# Nanobody swaps against an Oxalobacteraceae head decoration protein

Target, the head decoration protein: MTDYTKAAARADASLRRKGGLVTLRRETQPDYDPGTGGPVPGTGGQADYIGTGVKLNYNQDDIDGTLIKQGDQQLLLSPLQRDGTKMPTPSTSDTVLIGAKAYTIADVINLEPTDVALLYTLQLRGV

Starting nanobody: EVQLVESGGGLVQAGGSLRLSCVASGINLRSRLLAWYRQPPGNERDWVATIFRDFIIYADSVKGRFTVSRDNAKNTLYLQMNSLEPEDTATYYCWDFRNKIWGQGTLVTVSS

The site spans a helix running through target Ala7, Arg10, Ala11 and Leu15, strands bearing Gln74, Leu76, Ile109 and Leu111, and a polar stretch from Asn57 to Asp62. Numbering is sequential along each chain, with no antibody scheme.

All structures and outcomes here are computed predictions, untested by experiment. Each mutant is built on and compared with the current lead, initially the starting nanobody, and its swaps carry forward only if it takes the lead.

## Leu33Ile and Ile57Pro

Together, Leu33Ile and Ile57Pro make the nanobody bind far worse in the prediction. In the lead, CDR1 Leu33 rests on target Ile109, Leu111 and Thr121, and CDR2 Ile57 on target Ala11 and Leu119. The mutant cannot be placed reliably, so its contacts are unknown. Proline may distort CDR2, or isoleucine's earlier branch may fit poorly, but the effects cannot be separated.

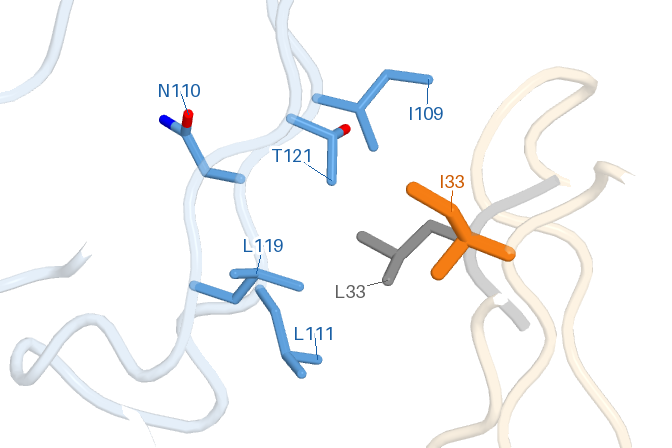
Leu33Ile near target Ile109, Leu111 and Thr121, with the old side chain gray, the new one orange and target residues blue. The close-ups each come from a single predicted structure, whose polar contacts are dashed; some don't hold up in repeat predictions, and the text doesn't count them.

## Arg53Tyr

With Arg53Tyr in CDR2, the complex is expected to be about as stable as before. Tyrosine keeps arginine's packing on target Leu56 and hydrogen bond to the Asn57 backbone, but drops the bond to Gln74. Among other shifts, binder Arg30 loses its salt bridge to target Asp61 while binder Arg32 gains one to Asp62, so the changes may cancel.

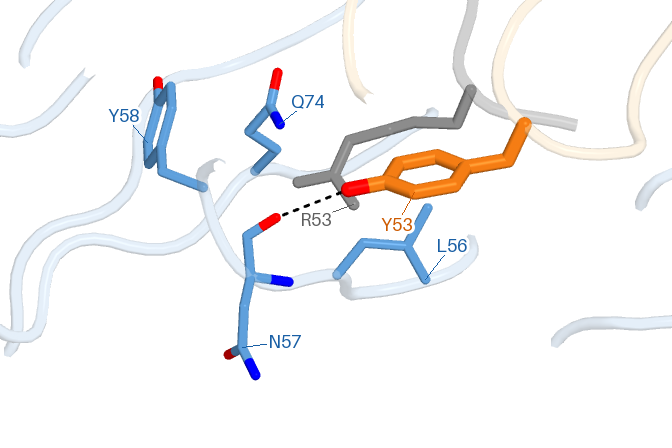
Arg53Tyr beside target Leu56, Asn57 and Gln74.

## Arg30Asn

For Arg30Asn in CDR1, the predicted outcome is essentially unchanged affinity. Arginine lies against target Asn59 and forms a salt bridge with Asp61, whereas asparagine only grazes Asn59. The bridge apparently contributes little, as is common for charge pairs exposed to water.

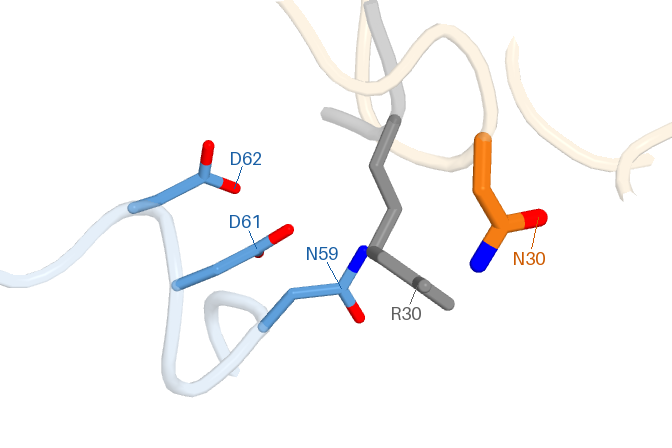
Arg30Asn near target Asn59, Asp61 and Asp62.

## Arg30His

Arg30His probably gives a better binder, according to the prediction. Histidine also gives up the bridge to target Asp61, but it stays against Asn59 and adds a hydrogen bond to it. A compact polar ring plausibly meets that amide better than a long, flexible arginine. This mutant becomes the current lead.

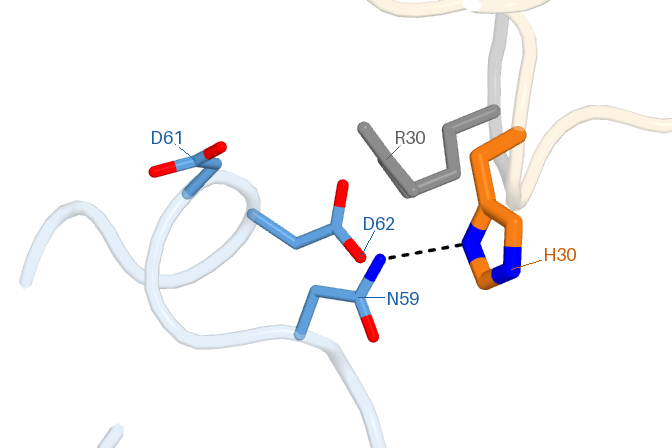
Arg30His near target Asn59, Asp61 and Asp62.

## Phe97Gly

Introduced into the current lead, Phe97Gly produces a predicted gain in binding. The CDR3 phenylalanine sits on target Ile109 and Leu111, while glycine scarcely reaches Ile109. Elsewhere, framework Trp47 gains a backbone hydrogen bond with target Tyr4. Losing hydrophobic contact usually costs something, so removing the ring may let the nanobody settle more favorably. Gly97 joins His30 in the lead.

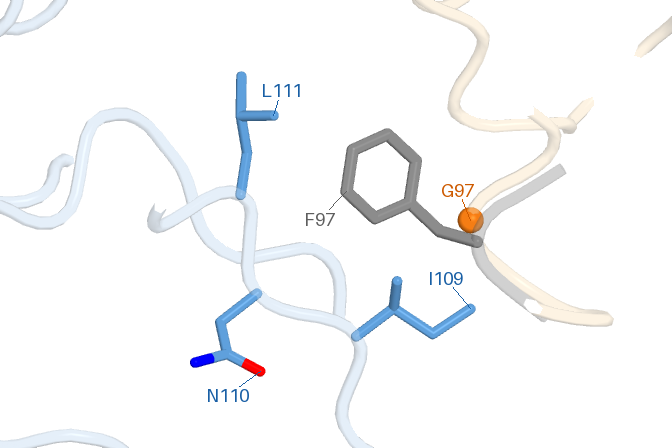
Phe97Gly beside target Ile109, Asn110 and Leu111.

## Ser31Asp

Ser31Asp makes the nanobody a weaker predicted binder. The CDR1 serine touches target Tyr58, hydrogen-bonds to Asp62 and makes a backbone bond with Gln74. Aspartate loses these and puts a negative charge beside Asp62, where repulsion is the likely problem. Binder Phe52 and Arg53 also lose contact with target Gln74, and a new bridge from binder Arg98 to target Asp62 does not compensate.

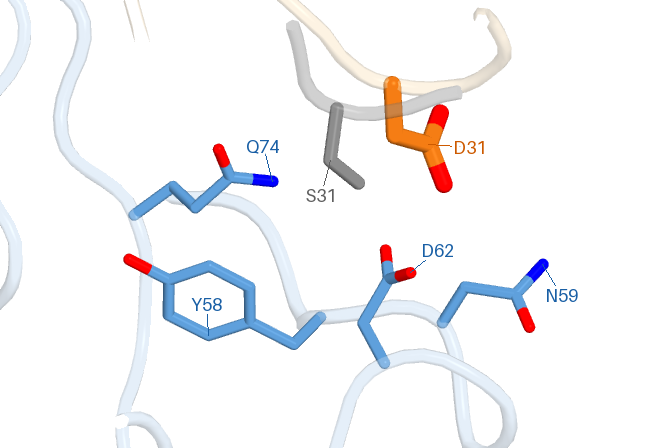
Ser31Asp among target Tyr58, Asn59, Asp62 and Gln74.

## His30Leu

If the nanobody acquires His30Leu, the modelled complex is less stable. Leucine is roughly histidine's size, but it cannot hydrogen-bond to target Asn59 and makes only a glancing contact there. Hydrophobic bulk seems a poor substitute at this polar edge.

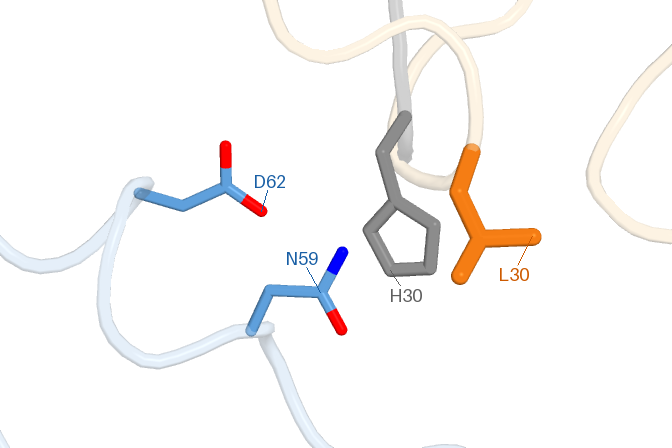
His30Leu near target Asn59 and Asp62.

## Phe55Ile

The prediction for Phe55Ile is a large loss of affinity. In the current lead, this CDR2 ring nestles among target Ala11, Ser14, Leu15, Leu76 and Leu119, where helix meets strands. Isoleucine keeps Leu76 and picks up Lys18 but leaves the rest, suggesting that it is too small or the wrong shape. New salt bridges, from binder Asp54 to target Lys18 and binder Arg98 to target Asp62, do not rescue it.

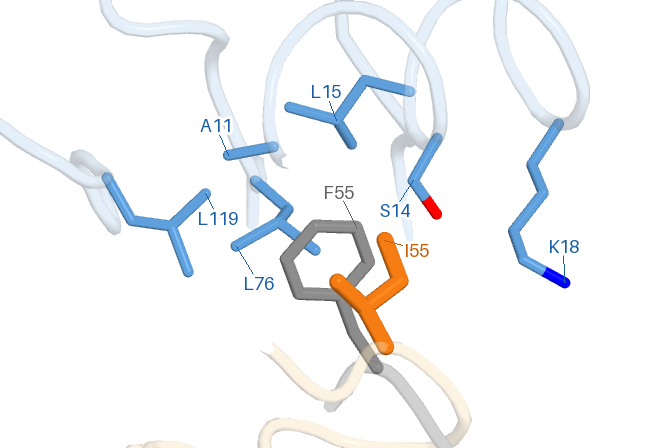
Phe55Ile among target Ala11, Ser14, Leu15, Lys18, Leu76 and Leu119.

## His30Gly

His30Gly is computed to be a probable step down in binding. Without a side chain, the position loses its hydrogen bond and packing with target Asn59 and holds no lasting contact. Histidine's advantage over arginine therefore seems to come from its own interactions, rather than simply from shedding bulk.

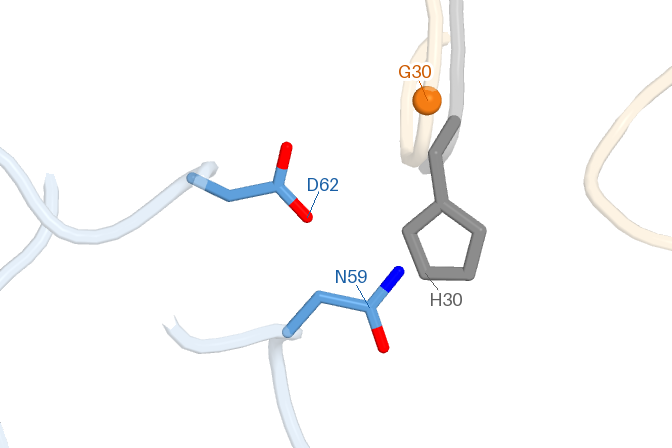
His30Gly near target Asn59 and Asp62.

## Thr50Arg and Ala59Gly

Added to the current lead, Thr50Arg and Ala59Gly produce a large predicted loss in binding. Both lie in CDR2, where Thr50 presses on target Leu111 and Ala59 brushes target Tyr4 and Arg10. No dependable arrangement emerges for the mutant complex. A long, charged arginine may clash with the hydrophobic surface, and glycine may loosen the backbone, but neither swap is tested alone.

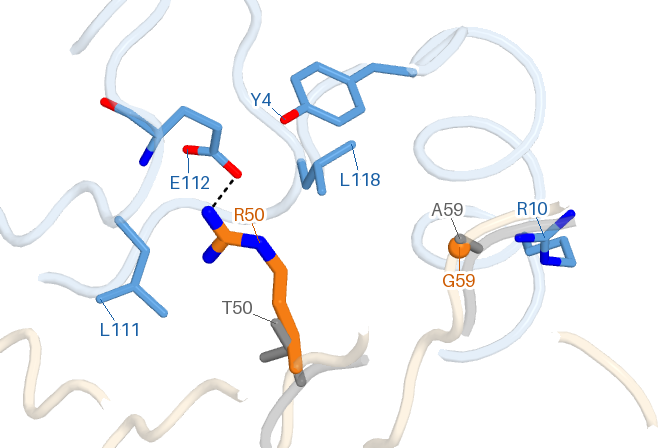
Thr50Arg and Ala59Gly with target Tyr4, Arg10, Leu111, Glu112 and Leu118.

## Arg98His

Arg98His leaves predicted binding about where it was. The CDR3 arginine leans on target Ile109, while histidine only skims Ile109 and Asp107. Neither that packing nor a full positive charge appears essential.

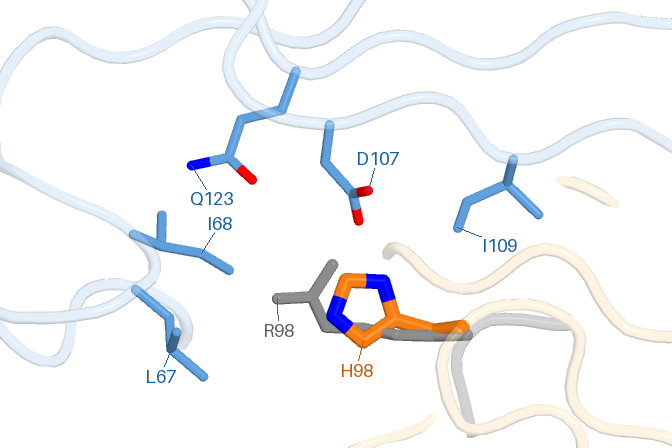
Arg98His near target Ile68, Asp107 and Ile109.

## Ala59Glu

Given Ala59Glu, the complex is expected to stay roughly as stable. Alanine is in marginal contact with target Tyr4 and Arg10. Glutamate reaches far enough to pack on Tyr4 but forms no salt bridge with Arg10, and the extra contact brings no evident benefit.

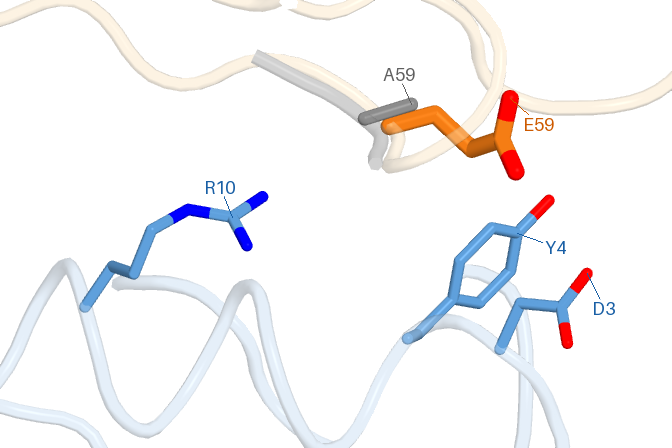
Ala59Glu near target Asp3, Tyr4 and Arg10.

## Tyr58Trp

For Tyr58Trp in the nanobody's CDR2, the forecast is little change in affinity. Both residues hydrogen-bond to target Arg10 through their backbone, which likely explains why the ring matters little. Binder Lys63 also comes near the similarly charged target Arg10, without apparent cost.

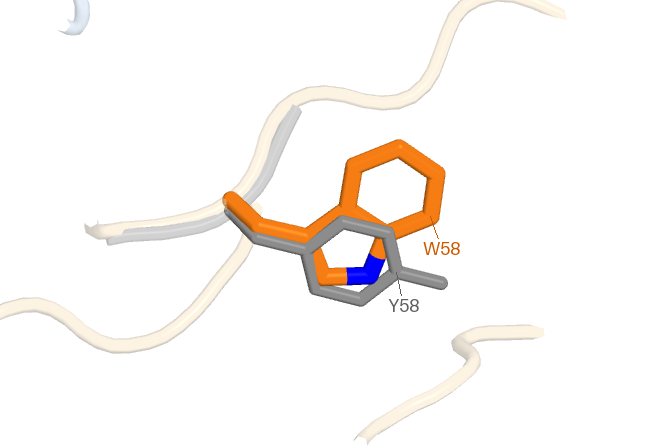
Tyr58Trp, with no target residue close enough to be drawn.

## Asn28Lys and Arg98Lys

Asn28Lys with Arg98Lys is probably a neutral change in modelled binding. In CDR1, Asn28 lightly touches target Asp61 and Asp62, and Lys28 merely grazes Asp61. Lys98 keeps arginine's contact with target Ile109 and adds a salt bridge to Asp107. The new charge pair brings no net gain, though the swaps could mask each other.

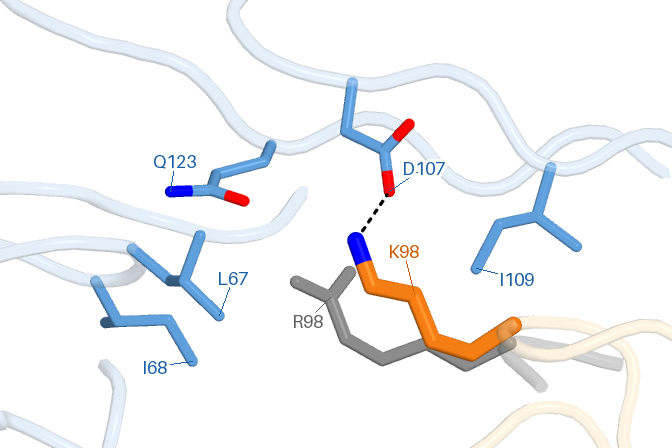
Arg98Lys near target Ile68, Asp107 and Ile109.

## Ser31Val

Placed in the current lead, Ser31Val produces no net change in predicted binding. Valine retains the contact with target Tyr58 and the backbone bond with Gln74. The serine's bond to target Asp62 goes, as does binder His30's bond to target Asn59. This suggests that aspartate's trouble here was its charge, and that the His30 hydrogen bond alone does not explain histidine's advantage.

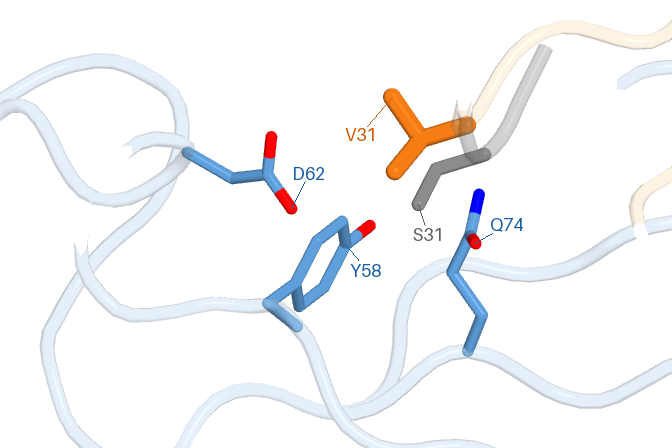
Ser31Val beside target Tyr58, Asp62 and Gln74.

## Phe52Val and Ile57Leu

Phe52Val and Ile57Leu together improve predicted binding. In CDR2, Phe52 covers target Leu56, Gln74, Leu76 and Thr121, whereas valine keeps only Leu76. Ile57 meets only target Ala11 in the current lead, while leucine extends to Ala7, Arg10 and Leu118 as well. Binder His30 gains a hydrogen bond to target Asp62, and binder Phe55 slips away from target Ser14 and Leu76. Fuller packing along the helix may outweigh the losses, but neither swap can be credited alone. Both carry forward.

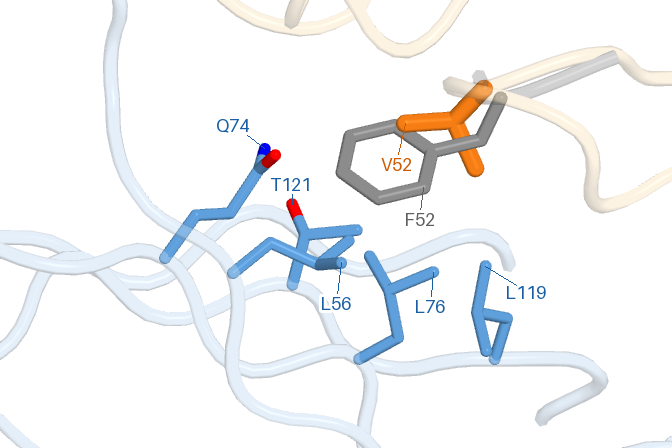
Phe52Val among target Leu56, Gln74, Leu76, Leu119 and Thr121.

## The resulting design

The best design carries Arg30His, Phe52Val, Ile57Leu and Phe97Gly. It is predicted to bind far better than the starting nanobody, with a confidently modelled interface.

Final sequence: EVQLVESGGGLVQAGGSLRLSCVASGINLHSRLLAWYRQPPGNERDWVATIVRDFILYADSVKGRFTVSRDNAKNTLYLQMNSLEPEDTATYYCWDGRNKIWGQGTLVTVSS

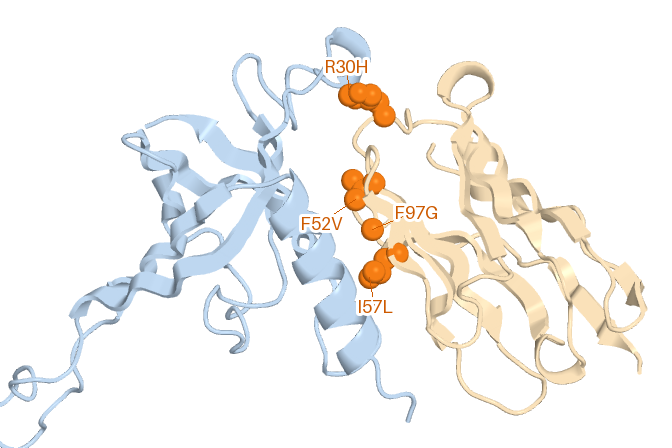
The final complex, with the target pale blue, the binder pale orange and side chains that differ from the start as orange spheres.

## What this target wants

The predictions favor hydrophobic coverage of the helix and adjoining strands. Binder position 55 prefers phenylalanine to isoleucine against target Ala11, Leu15 and Leu119. Leu57 lies along the helix and is favored together with a small Val52. Binder Leu33 and Thr50 cover target Ile109, Thr121 and Leu111, while Trp47, never varied, spans target Tyr4 to Leu118 across the site. Position 97 does better as glycine than as phenylalanine.

At the polar edge, the predictions favor histidine at binder position 30, facing target Asn59 and Asp62, and a small, uncharged residue at 31. Positions 53, 58, 59 and 98 tolerate the single swaps tried, and added salt bridges show no clear benefit.

The changes predicted to hurt, and so to avoid, are a negative charge at 31, leucine or glycine at 30, isoleucine at 55, and the pairs Leu33Ile with Ile57Pro and Thr50Arg with Ala59Gly.